Target, a cytosine methyltransferase from Flavobacteriaceae (possibly a single domain): MKKKNLITSRRELRQNLTPAEAQLWKYIQKKQLAGRKFRRQHQIENYIVDFYCAKEKIIIELDGEIHFNTVNREQDYLRDKHLMKLGYKVLRFENKQVFEDLKQILNEIESNFKNV

Starting design, a 75-residue minibinder: EEGATPEEKERRRREIERLYERARELEARGDPDDIRFRRAVHRIRKLFGYALETLSEAALEELRRAVEELDALLQ

The target site combined an acidic patch (Glu21, Asp50, Glu61, Asp63), a strand carrying Ile48, and flanking loops around Leu17 and Phe68. The binder met it mainly through helix 2. All structures and binding effects here are model predictions, not experimental findings.

## Step 1: E53Q

Binder Glu53, in helix 2, hydrogen-bonded to target Asn95. What E53Q did, basically, was reduce predicted binding. Gln53 only grazed target Asn95 and Lys96, suggesting that the charged carboxylate was the better hydrogen-bond acceptor here. Glu53 stayed.

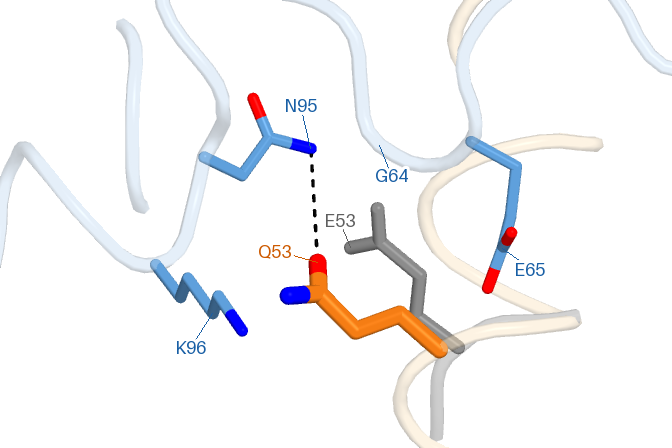
E53Q beside target Glu65, Asn95 and Lys96, with the old side chain gray, the new one orange and target residues blue. The close-ups each come from a single predicted structure, whose polar contacts are dashed; the discussion ignores those that don't recur across predictions.

## Step 2: Y20E

Binder Tyr20, in helix 1, rested against target Ile66 and hydrogen-bonded to Asn72. Incorporating Y20E left predicted affinity about the same. Glu20 hardly reached either residue, but binder Leu52 now met Ile66, perhaps compensating. The mutation was not kept.

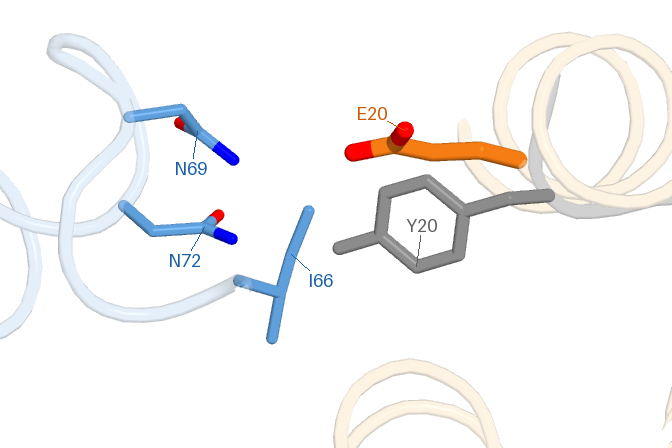
Y20E with target Ile66, Asn69 and Asn72.

## Step 3: P32G

Binder Pro32, in the loop before helix 2, brushed target Asn46. Per the model, P32G probably left recognition intact. Glycine was equally peripheral, so proline's rigidity seemed dispensable. The running best was unchanged.

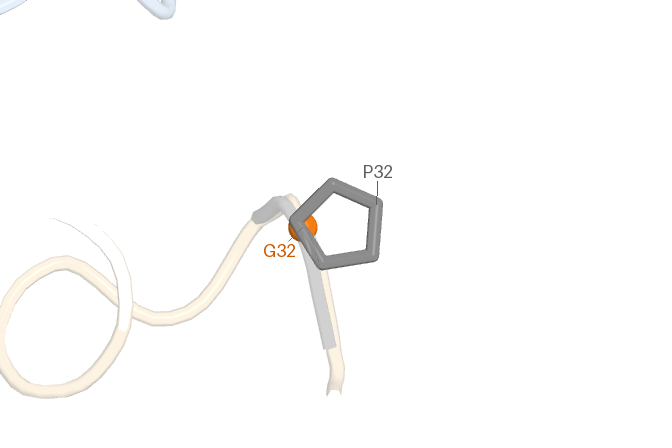
P32G, with no target residue close enough to be drawn.

## Step 4: R24F

Binder Arg24, in helix 1, lay just within reach of target Val71. For the R24F variant, predicted affinity declined. Phe24 found no lasting partner, though losing so faint a contact hardly explained the result. Arg24 stayed.

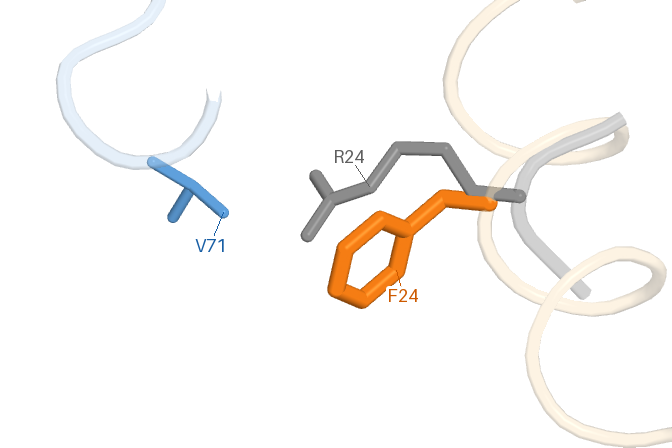
R24F near target Val71.

## Step 5: R38I/A40R

In helix 2, binder Arg38 hydrogen-bonded to the backbone of target Asn46, while Ala40 made no stable contact. What R38I/A40R did was boost predicted binding, making this the running best. Ile38 packed against target Asn46 and Ile48, while Arg40 remained unengaged. A branched hydrocarbon plausibly suited the surface of Ile48, but neither mutation was tested alone.

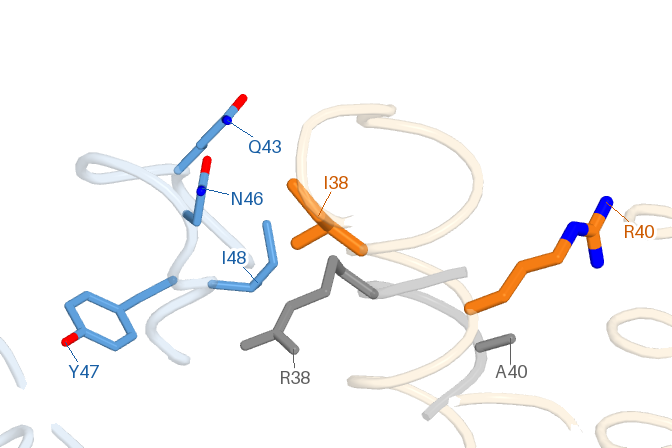
R38I/A40R with target Gln43, Asn46, Tyr47 and Ile48.

## Step 6: L52K/E62W

Binder Leu52, in helix 2, leaned on target Phe68, and binder Glu62, in helix 3, on Leu13. Incorporating L52K/E62W reduced predicted affinity. The binder shifted, bringing Lys52 against target Ile66 and Trp62 against Pro19. Either the new charge or the bulky ring may have disturbed the fit, and both were dropped.

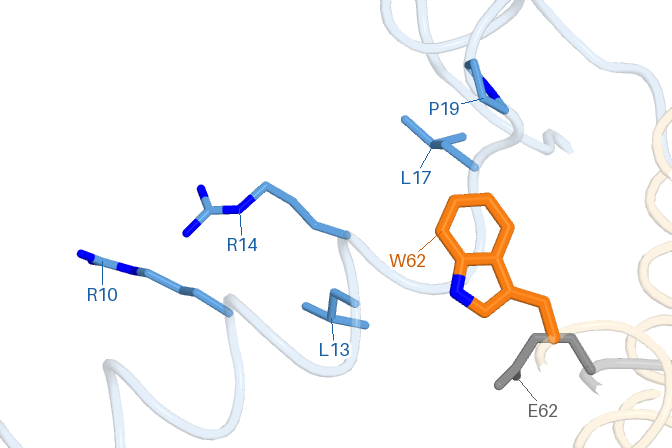
E62W with target Leu13, Arg14, Leu17 and Pro19.

## Step 7: D33Q

Binder Asp33, in the loop before helix 2, hydrogen-bonded to target Asn46. Per the model, D33Q probably left recognition much as it was. Gln33 merely skimmed Asn46, implying that this peripheral bond contributed little. The running best stood.

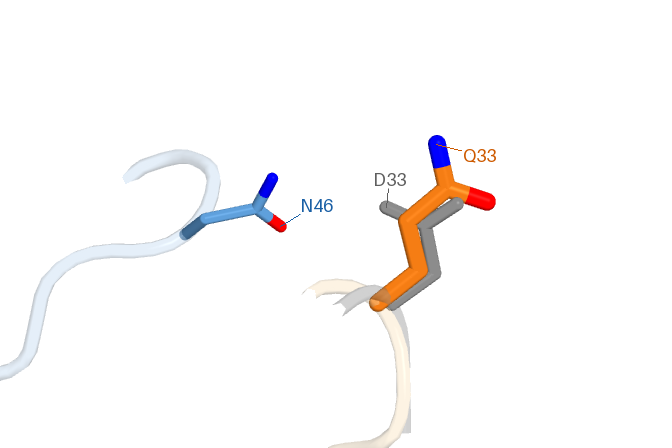
D33Q beside target Asn46.

## Step 8: K46R/E62P

Binder Lys46, in helix 2, formed salt bridges with target Glu21 and Asp50 and hydrogen-bonded to the backbone of target Leu62. Binder Glu62 lay against Leu13. For the K46R/E62P variant, predicted affinity fell steeply, and the pair was discarded. The model could not place the binder reliably. Arginine's broad tip may have fitted the acidic patch poorly, or proline may have distorted helix 3.

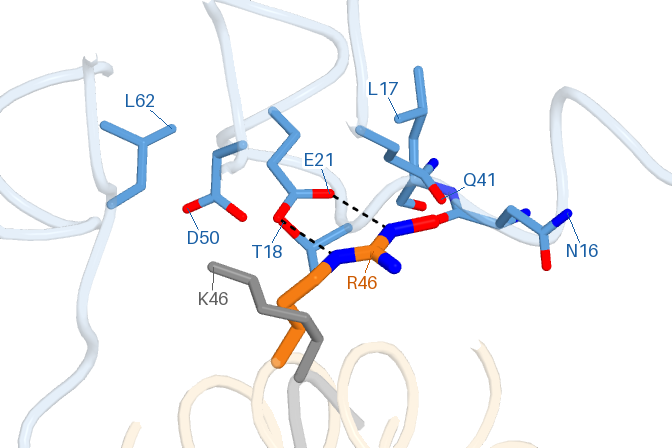
K46R with target Glu21, Asp50 and Leu62.

## Step 9: E62R

Binder Glu62, still against target Leu13, was now changed alone. What E62R did was boost predicted binding, giving a new running best. Arg62 hydrogen-bonded to target Asn16 and the backbone of Leu17. The binder shifted, its Arg43 gaining a salt bridge with target Glu21 as its Lys46 traded Glu21 for Glu61. Arginine's reach and hydrogen-bond donors probably anchored this arrangement.

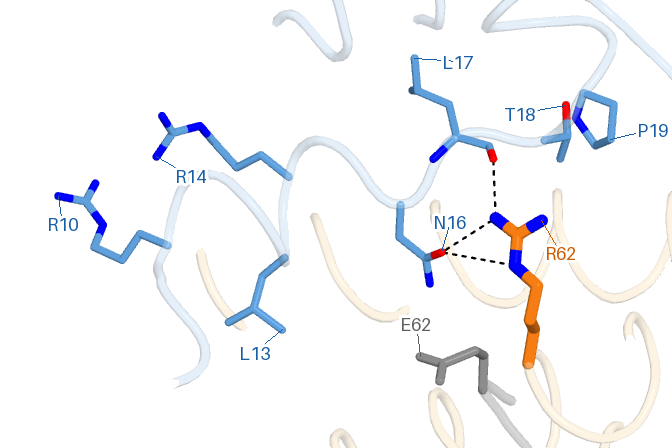
E62R with target Leu13, Asn16 and Leu17.

## Step 10: R39M/K46I

In helix 2, binder Arg39 hydrogen-bonded to the backbone of target Gln41 and lay against Ile48. Binder Lys46 paired with target Asp50, Glu61 and Asp63. Incorporating R39M/K46I sharply reduced predicted affinity, and neither mutation was kept. No dependable binding geometry emerged. Isoleucine would leave the clustered acids without their counter-charge, although the loss of Arg39 may also have mattered.

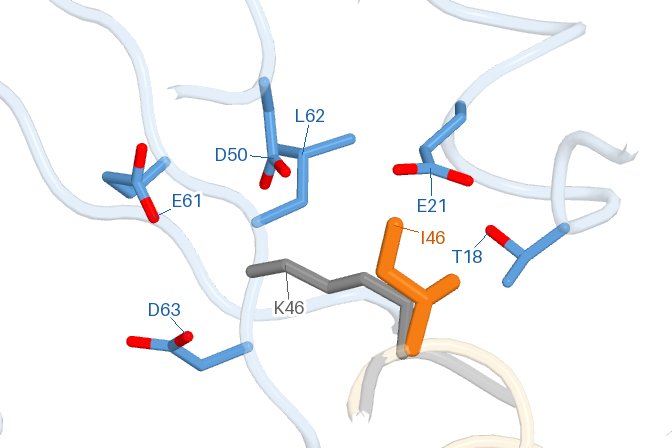
K46I laid onto the earlier design's pose, with target Asp50, Glu61 and Asp63.

## Step 11: L52A

Binder Leu52 by now had no persistent target contact. Per the model, L52A probably left recognition intact. Ala52 grazed target Glu65, and binder helix 1 gained packing against Phe68. The larger side chain appeared unnecessary, but the running best retained it.

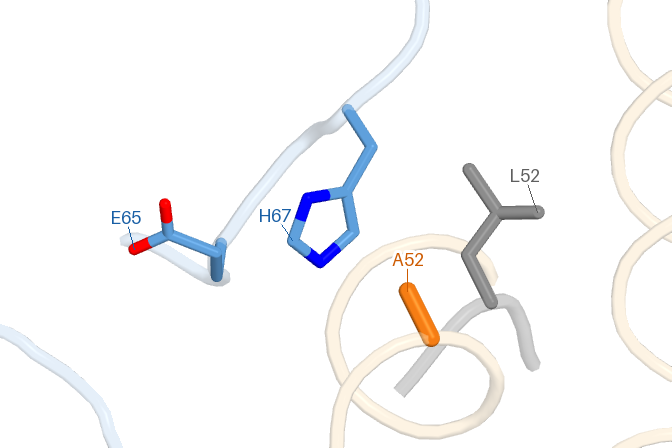
L52A near target Glu65 and His67.

## Step 12: R62A

Binder Arg62 hydrogen-bonded to target Asn16 and the Leu17 backbone. For the R62A variant, predicted affinity dropped sharply. Alanine lost hold of the target, and the salt bridges from binder Arg43 to Glu21 and from binder Lys46 to Glu61 disappeared. Arg62 thus seemed to steady helix 2 on the site, and it stayed.

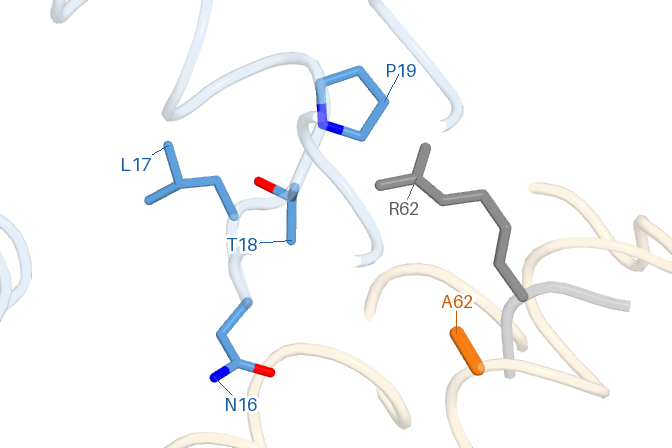
R62A with target Asn16, Leu17 and Pro19.

## Step 13: R40W

Binder Arg40 made only glancing contact with target Leu13. What R40W did was reduce predicted binding. Trp40 merely brushed target Ser9 and Glu12, while binder Arg62 lost its bond to Asn16. The bulky ring may have unsettled nearby contacts, and it was not kept.

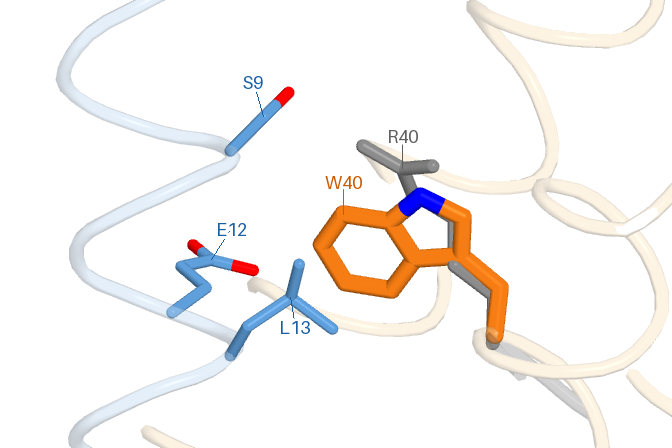
R40W with target Ser9, Glu12 and Leu13.

## Step 14: F37L

Binder Phe37, in helix 2, had no regular partner on the target. Incorporating F37L raised predicted affinity, and the variant became the running best. Leu37 had no partner either, so the contacts did not explain the gain. Better packing within the binder was one possibility.

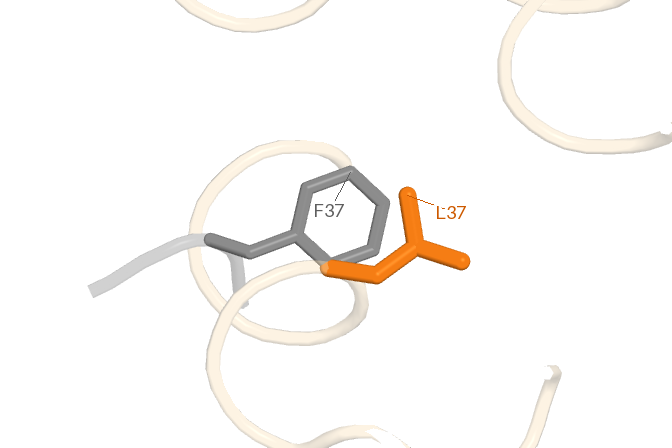
F37L, with no target residue near enough to be drawn.

## Step 15: K46N

Binder Lys46 paired with target Asp50, Glu61 and Asp63 and bonded to the backbone of target Leu62. Per the model, K46N probably impaired recognition severely. Asn46 of the binder hydrogen-bonded to target Glu21 and Asp50, but a short, neutral amide apparently could not replace lysine's reach and charge. Lys46 stayed.

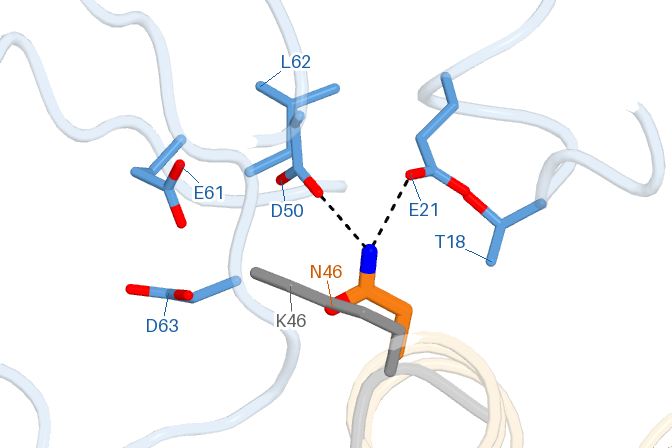
K46N with target Glu21, Asp50, Glu61 and Asp63.

## Step 16: R62H

Binder Arg62 bonded to target Asn16 and to the backbone of both Asn16 and Leu17. For the R62H variant, predicted affinity declined steeply. His62 settled against target Leu13, and binder Lys46 lost its salt bridges to Glu61 and Asp63. Histidine, shorter and mostly uncharged, probably could not span the gap to the loop. Arg62 was retained.

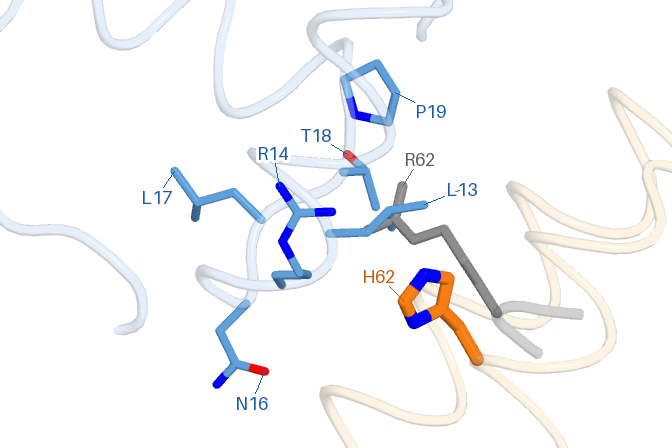
R62H with target Leu13, Asn16 and Leu17.

## Step 17: R62E

This mutation replaced binder Arg62, still bonded to target Asn16 and Leu17, with the original glutamate. What R62E did was greatly reduce predicted binding, and it was dropped. Glu62 returned to target Leu13, and binder Lys46 went back from Glu61 to Glu21. A carboxylate cannot donate hydrogen bonds to backbone carbonyls, which likely cost the binder its hold on the loop.

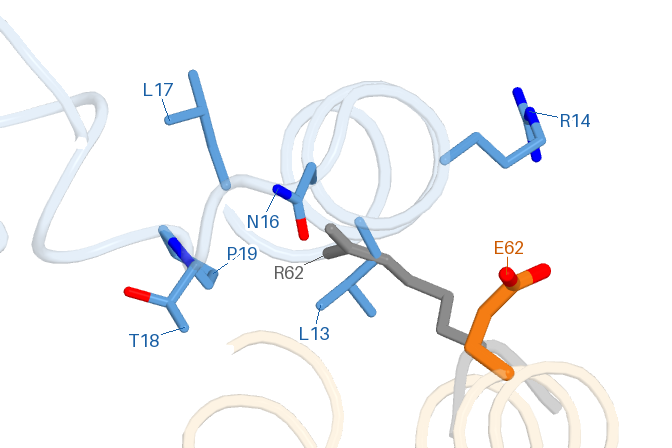
R62E with target Leu13, Arg14, Asn16 and Leu17.

## What the target favored

The overall best design, from step 14, carried F37L/R38I/A40R/E62R and was predicted to bind far better than the start, with a confidently modelled interface.

Final design: EEGATPEEKERRRREIERLYERARELEARGDPDDIRLIRRVHRIRKLFGYALETLSEAALERLRRAVEELDALLQ

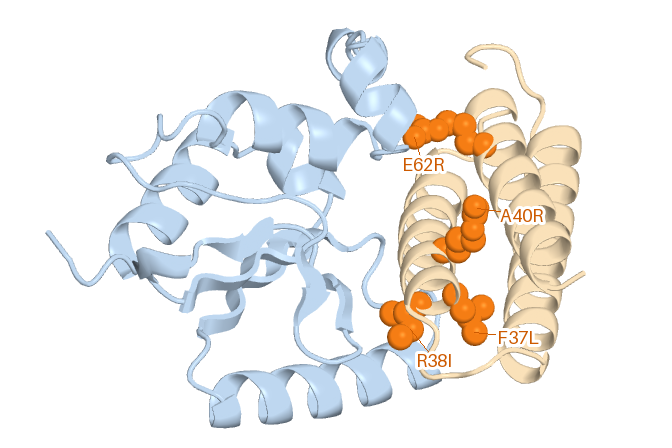
The whole final complex, with the target pale blue, the binder pale orange and the side chains that differ from the start as orange spheres.

The predictions favored long, positively charged side chains at binder positions 46 and 62: lysine for the acidic patch of Asp50, Glu61 and Asp63, and arginine for the loop at Asn16 and Leu17. They also preferred glutamate to glutamine at binder position 53, facing target Asn95.

Around these anchors, binder Ile38, Arg39 and His42 covered target Ile48, while binder Arg43 and Arg45 paired with target Glu21 and Asp76. None of these was varied alone. Leucine was favored over phenylalanine at binder position 37, without touching the target, and positions 20, 32, 33 and 52 tolerated the single mutations tried.

The predictions argued against bulky aromatics at binder positions 24 and 40 and, most strongly, against shortening or neutralizing Lys46 or placing a shorter or acidic side chain at position 62.